The binding site on the bacterial penicillinase repressor posed a problem of mixed chemistry. Its helices displayed methionine, leucine and phenylalanine side chains bordered by glutamates and lysines, so a binder had to cover a greasy surface while accommodating a charged rim. A 92-residue helical minibinder served as the first parent sequence, and a candidate replaced the parent only if it improved on it. All structures and binding outcomes were predicted by computer, and none was measured.

Target sequence: MANKQVEISMAEWDVMNIIWGKKSVSANEIVVEIQKYKEVSDKTIRTLITRLYKKEIIKRYKSENIYFYSSNIKEDDIKMKTAKTFLNKLYGGDMKSLVLNFAKNEELNNKEIEELRDILNDISKK

Starting binder: HSEKEELQKEIDEAVTEIIAFLLEVIAASDSLRISQFALDQAVFAVQLFPSVAGKAIDQTKKEVEKSKGNPQLYGTFVQLLERLEAIKKKNN

Predicted starting complex, target first:
Amino acid sequence: MANKQVEISMAEWDVMNIIWGKKSVSANEIVVEIQKYKEVSDKTIRTLITRLYKKEIIKRYKSENIYFYSSNIKEDDIKMKTAKTFLNKLYGGDMKSLVLNFAKNEELNNKEIEELRDILNDISKK
Amino acid sequence: HSEKEELQKEIDEAVTEIIAFLLEVIAASDSLRISQFALDQAVFAVQLFPSVAGKAIDQTKKEVEKSKGNPQLYGTFVQLLERLEAIKKKNN
Repeated sequence: MANKQVEISMAEWDVMNIIWGKKSVSANEIVVEIQKYKEVSDKTIRTLITRLYKKEIIKRYKSENIYFYSSNIKEDDIKMKTAKTFLNKLYGGDMKSLVLNFAKNEELNNKEIEELRDILNDISKK
Repeated sequence: HSEKEELQKEIDEAVTEIIAFLLEVIAASDSLRISQFALDQAVFAVQLFPSVAGKAIDQTKKEVEKSKGNPQLYGTFVQLLERLEAIKKKNN
């Protein structure tokens, strides 16, 4: 559905922030900018770019045999929607539940989620 | 008048509290993947709510000082501090 295609992961936000900041960028530029802050492979970043393109969240044009990407969505609109979702989860549950909910949508495996749950329980019991 | 300001203050306090909670996760975890997740989540919260960046930076600076006896933990908090300061600079 269209609403599900607008959902952006934390990793995909890194890509979007570069695109919004530069308005039109190549994949190589996106890779360089993200790798200034994260230890993540070129291949992983290119996969994120492709996923955003297939979701129609970004668009591309070809110049001199290089693809340049720009956003189909306004930064302020999606930030507002995401902030509202964040607040709804925060006020709909406790902090432990919020953090665990986000952990399930990221790349932690079941063992790591249970370790995180144990840490959160220890912190919250005070 | 003050209702809008009180709502924004409540939101900022709640987001600041979640960030403090994530810093405790970093300090309590022996797992690099859990620490990286908590770091990324704290950065993400500040990106969504830039008004809390100053408080988040101040709190992270305290964690940097407290972690000097633990090189791995110190490095994680320094990384977080650098990312938060970059967000604040971008939004100026």

## Candidate 1

F44->I and L48->Y altered binder helix 2, where F44 had rested against target M10, W13 and T82, and L48 against T82 and F86. The pair was expected to hurt binding severely. No reliable binding mode emerged, so the effects of removing one ring and adding another could not be separated.

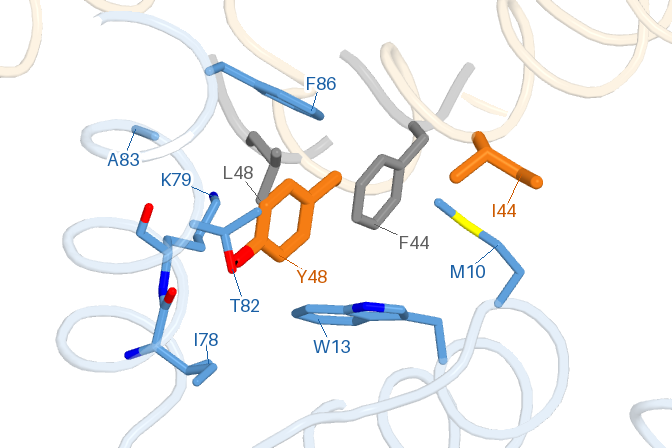
F44->I and L48->Y near target M10, W13, T82 and F86, with old side chains gray, new ones orange and target residues blue. The close-ups each come from a single predicted structure, whose polar contacts are dashed; the discussion ignores those that don't recur across predictions.

## Candidate 2

L48->F enlarged the leucine lying against target T82 and F86, while A86->V changed a binder helix 4 residue with no consistent target contact. Predicted binding was badly hurt. The binder's placement became uncertain; position 48 may have lacked room for a ring, although neither aromatic was tested alone.

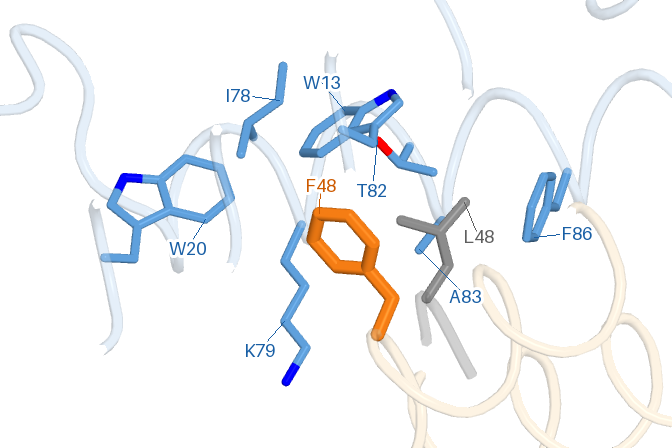
L48->F beside target W13, K79, T82 and F86.

## Candidate 3

L22->F replaced a helix 1 contact with target V99, and F49->W a loop contact with target A83, F86 and L87. These substitutions were expected to hurt. Both added bulk, making crowding plausible, but there was no dependable complex in which to check this.

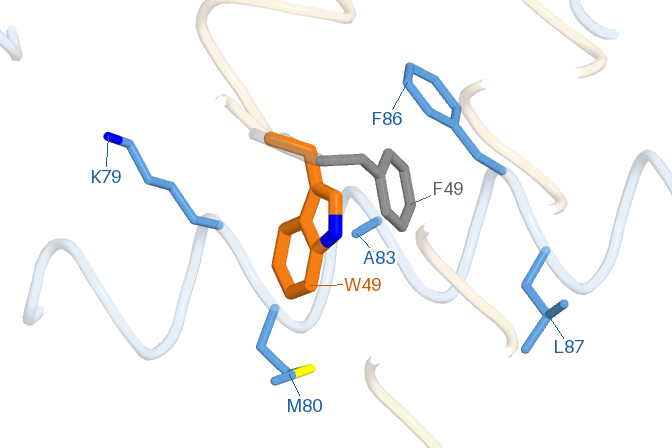
F49->W with target A83, F86 and L87.

## Candidate 4

E10->A in helix 1 was combined with Q79->E in helix 4. The original residues had only grazed target Y91 and Y37, respectively. Predicted binding was essentially unchanged. A10 still brushed Y91 and E79 had no regular partner, consistent with both positions being peripheral.

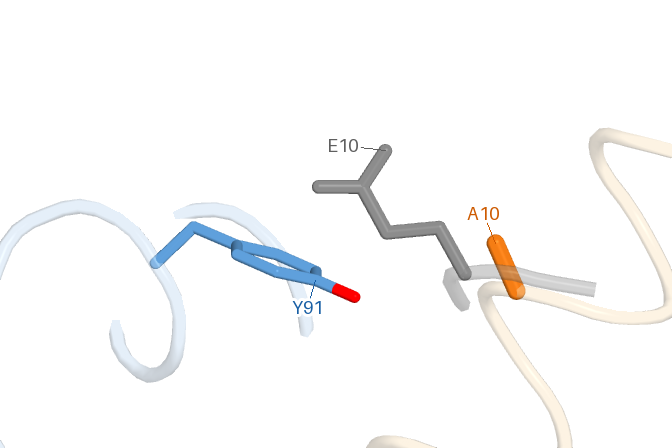
E10->A next to target Y91.

## Candidate 5

I34->W and F44->W placed two tryptophans on helix 2. I34 had nestled among target E115, L116 and I119, and F44 against M10, W13 and T82. The change was expected to hurt greatly. The binder no longer docked convincingly, perhaps because one or both indoles were too large.

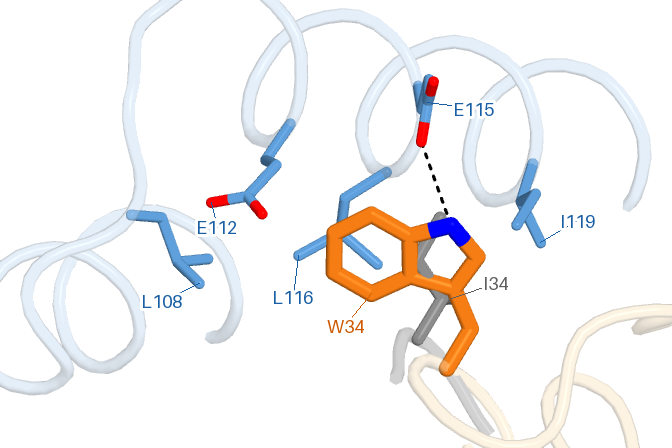
I34->W among target L108, E112, E115, L116 and I119.

## Candidate 6

I34->V shortened the side chain meeting target E115, L116 and I119, and F49->L removed the ring covering A83, F86 and L87. This hurt predicted binding sharply. No trustworthy arrangement was found. Lost nonpolar surface was a possible cause, and with candidates 3 and 5 the result suggested a narrow size tolerance at one or both positions.

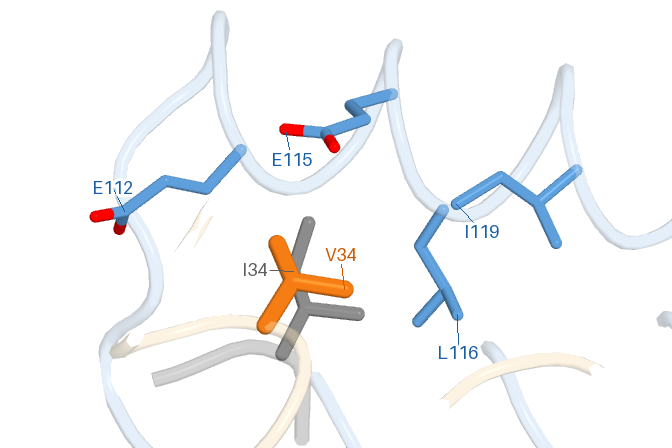
I34->V facing target E115, L116 and I119.

## Candidate 7

E10->A, at the fringe near target Y91, was paired with Q41->S, which shortened a helix 2 residue touching target M10 and F102. The combination was expected neither to help nor to hurt. The backbone of A10 hydrogen-bonded to Y91, and S41 retained only M10, so the long glutamine appeared dispensable.

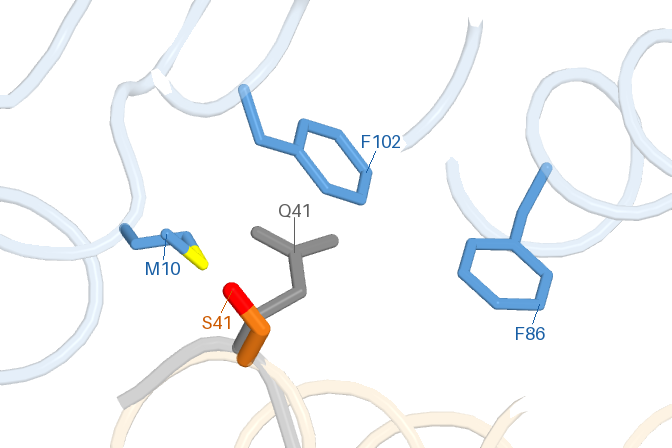
Q41->S near target M10, F86 and F102.

## Candidate 8

Q47->H changed a helix 2 residue that skimmed target N17 and K79. R83->Y removed a helix 4 positive charge close to target K38. Together they were expected to hurt. H47 remained marginal, while Y83 lay against target Y37 and hydrogen-bonded to its backbone. These apparently favorable contacts did not explain the decline.

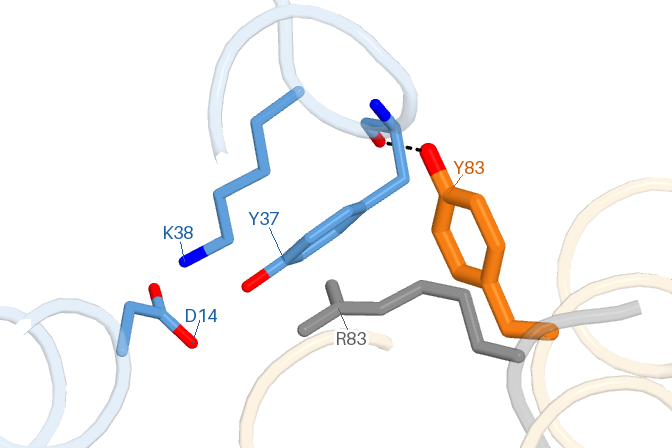
R83->Y with target D14, Y37 and K38.

## Candidate 9

I18->F enlarged a helix 1 residue touching target F86, M95 and L98, and Q41->S shortened the one touching M10 and F102. The pair was expected to help, and both substitutions entered the parent sequence. F18 kept the isoleucine's partners and also reached target L90, V99 and F102, while S41 touched F102. The ring probably filled this hydrophobic hollow more completely, although it was never tested without the serine.

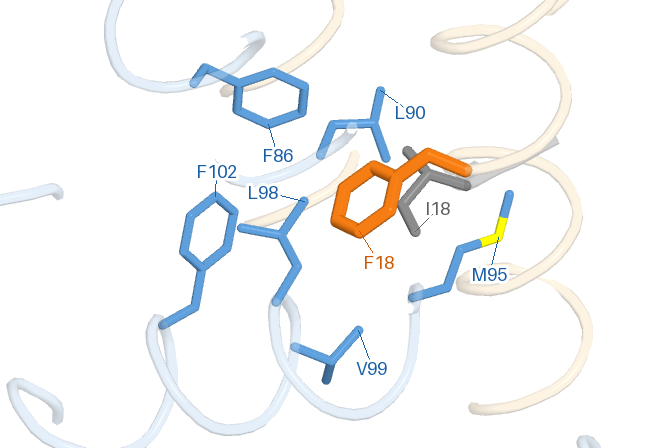
I18->F surrounded by target F86, L90, M95, L98, V99 and F102.

## Candidate 10

E24->I replaced a helix 1 glutamate lying on target I123, and S31->R a loop serine just within reach of target E115. Little change in binding was predicted. I24 kept the I123 contact. R31 formed a salt bridge with E115 but also approached target K111, so attraction and repulsion may have cancelled.

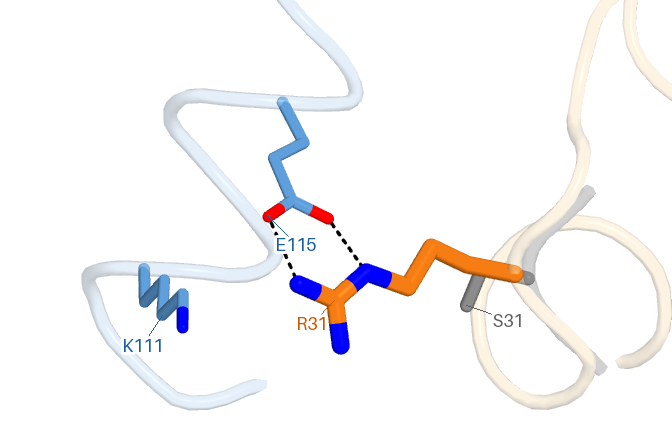
S31->R near target K111 and E115.

## Candidate 11

F44->R put a charge where the parent's ring now met target M10, W13 and F102, while F49->W expanded the ring on A83, F86 and L87. Modelled binding was hurt substantially. The complex could not be placed reliably; the cost of burying arginine among nonpolar groups and the bulk of tryptophan were both possible causes.

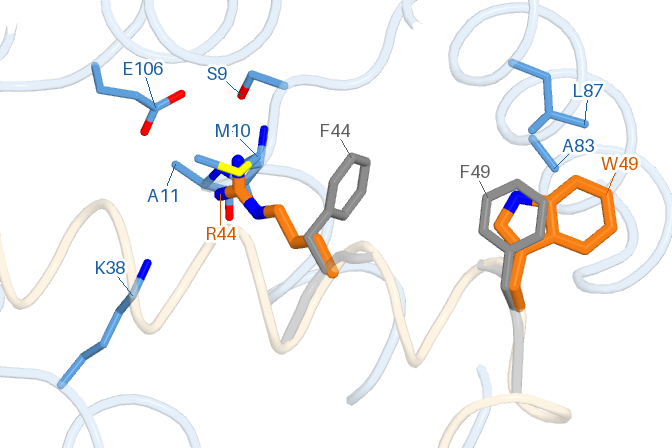
F44->R and F49->W superimposed on the parent's pose, near target M10, A83, L87 and E106.

## Candidate 12

E24->V changed the contact with target I123. R33->V removed a helix 2 arginine that had formed a salt bridge with target E112 and a hydrogen bond to the E107 backbone. The expected effect was neutral. The valines still touched I123 and E112, respectively, although binder V25 lost target I119. The arginine's polar bonds may have added little, as is common where water competes for them.

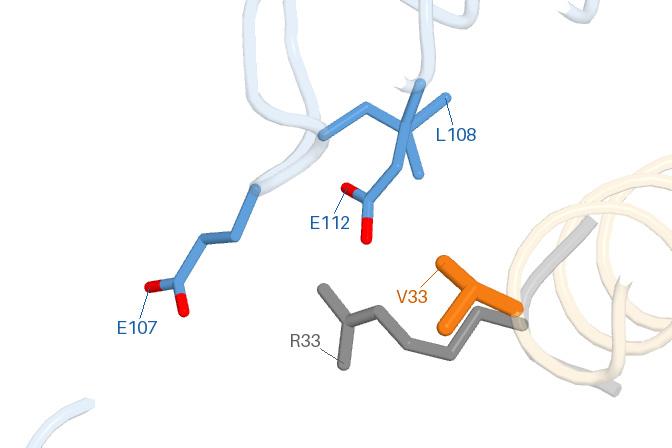
R33->V alongside target E107, L108 and E112.

## Candidate 13

F18->W enlarged the ring seated among target F86, L90, M95, L98, V99 and F102. F44->N exchanged the ring on M10, W13 and F102 for a small amide. This candidate was expected to hurt binding heavily. Its geometry was unresolved, leaving overfilling at position 18 and lost hydrophobic cover at position 44 as conjectures.

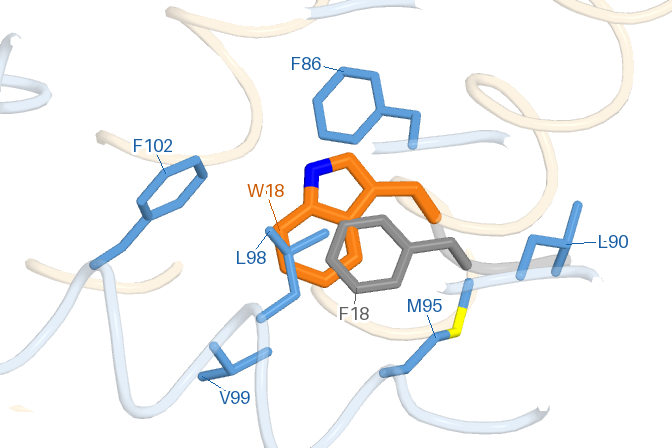
F18->W amid target F86, L90, M95, L98, V99 and F102.

## Candidate 14

V25->F enlarged a helix 1 contact with target I119 and I123. F37->W altered a helix 2 residue enclosed by target M10, V99, F102, A103, E106, L108 and L116. The substitutions hurt predicted binding by a wide margin. F25 now met V99, L116, I119 and L120, but W37 lost M10 and L108, and binder F21 lost target K96. The added bulk seemingly disturbed an already close fit.

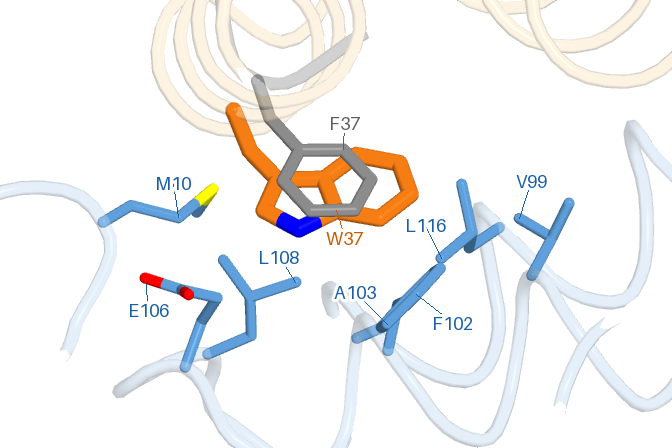
F37->W with target M10, F102, A103, L108 and L116.

## Candidate 15

S31->N lengthened the loop residue that grazed target E115, and A45->T enlarged a helix 2 contact with target F86. These changes were expected to help, and both were carried into the parent sequence. N31 hydrogen-bonded to E115, T45 stayed against F86, and binder S41 regained target M10. Unlike the earlier arginine, asparagine engaged E115 without bringing a positive charge near K111. That bond, snugger packing around T45, or both could have accounted for the gain.

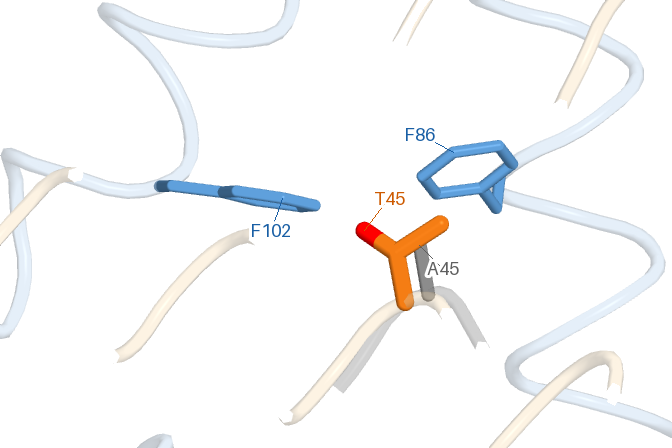
A45->T beside target F86 and F102.

## Candidate 16

F37->I removed the ring from the pocket containing target M10, V99, F102 and L116, and L48->Q made the contact with T82 and F86 polar. The pair was expected to hurt considerably. I37 reached only target A103, E106 and L108, and Q48 merely brushed W13, K79 and T82. Contacts also shifted elsewhere, with binder A14 losing target Y91. Reduced hydrophobic burial was the likely cause.

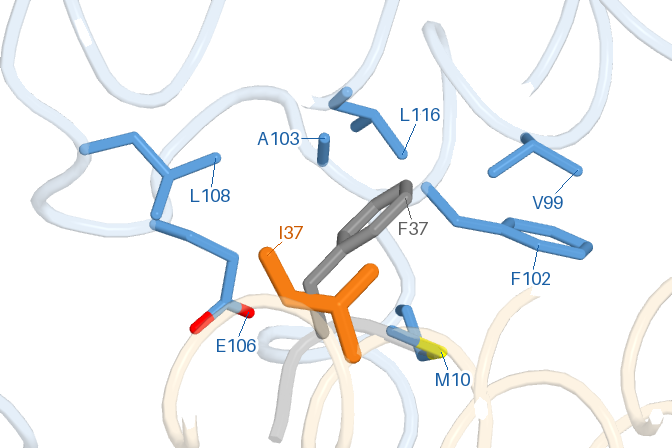
F37->I among target M10, V99, F102, A103, E106, L108 and L116.

## The final design

Candidate 15 was the best overall. It carried I18->F, S31->N, Q41->S and A45->T, had a confidently modelled interface, and was predicted to bind far better than the starting design.

Final binder: HSEKEELQKEIDEAVTEFIAFLLEVIAASDNLRISQFALDSAVFTVQLFPSVAGKAIDQTKKEVEKSKGNPQLYGTFVQLLERLEAIKKKNN

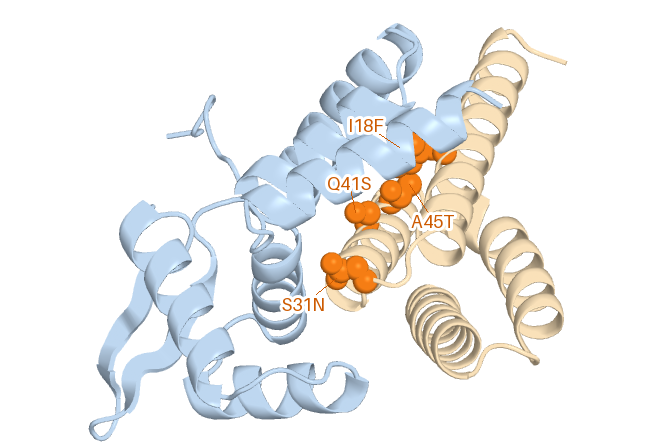
The final complex, with the target pale blue, the binder pale orange and the side chains from I18->F, S31->N, Q41->S and A45->T as orange spheres.

The predictions favored a closely fitted hydrophobic face on binder helices 1 and 2. Phenylalanine suited position 18, between target F86 and F102, and position 37, in the pocket spanning target M10 to L116. Binder F44 covered target M10 and W13, L48 and F49 lay against target F86, and I34 met target L116 and I119. Binder F21, never varied, extended this face from target M95 to I123, with V25 alongside. Small side chains at positions 41 and 45 and a neutral hydrogen-bond donor at 31 completed the favored design, while charge appeared optional at 10, 24 and 33.

Because substitutions came in pairs, individual liabilities remained inferences. The predictions nevertheless disfavored candidates with tryptophan at 18, 34, 37, 44 or 49, new rings at 22, 25 or 48, or smaller or polar replacements at 34, 37, 44, 48 and 49. They favored matching each nonpolar side chain to the space available over simply adding bulk.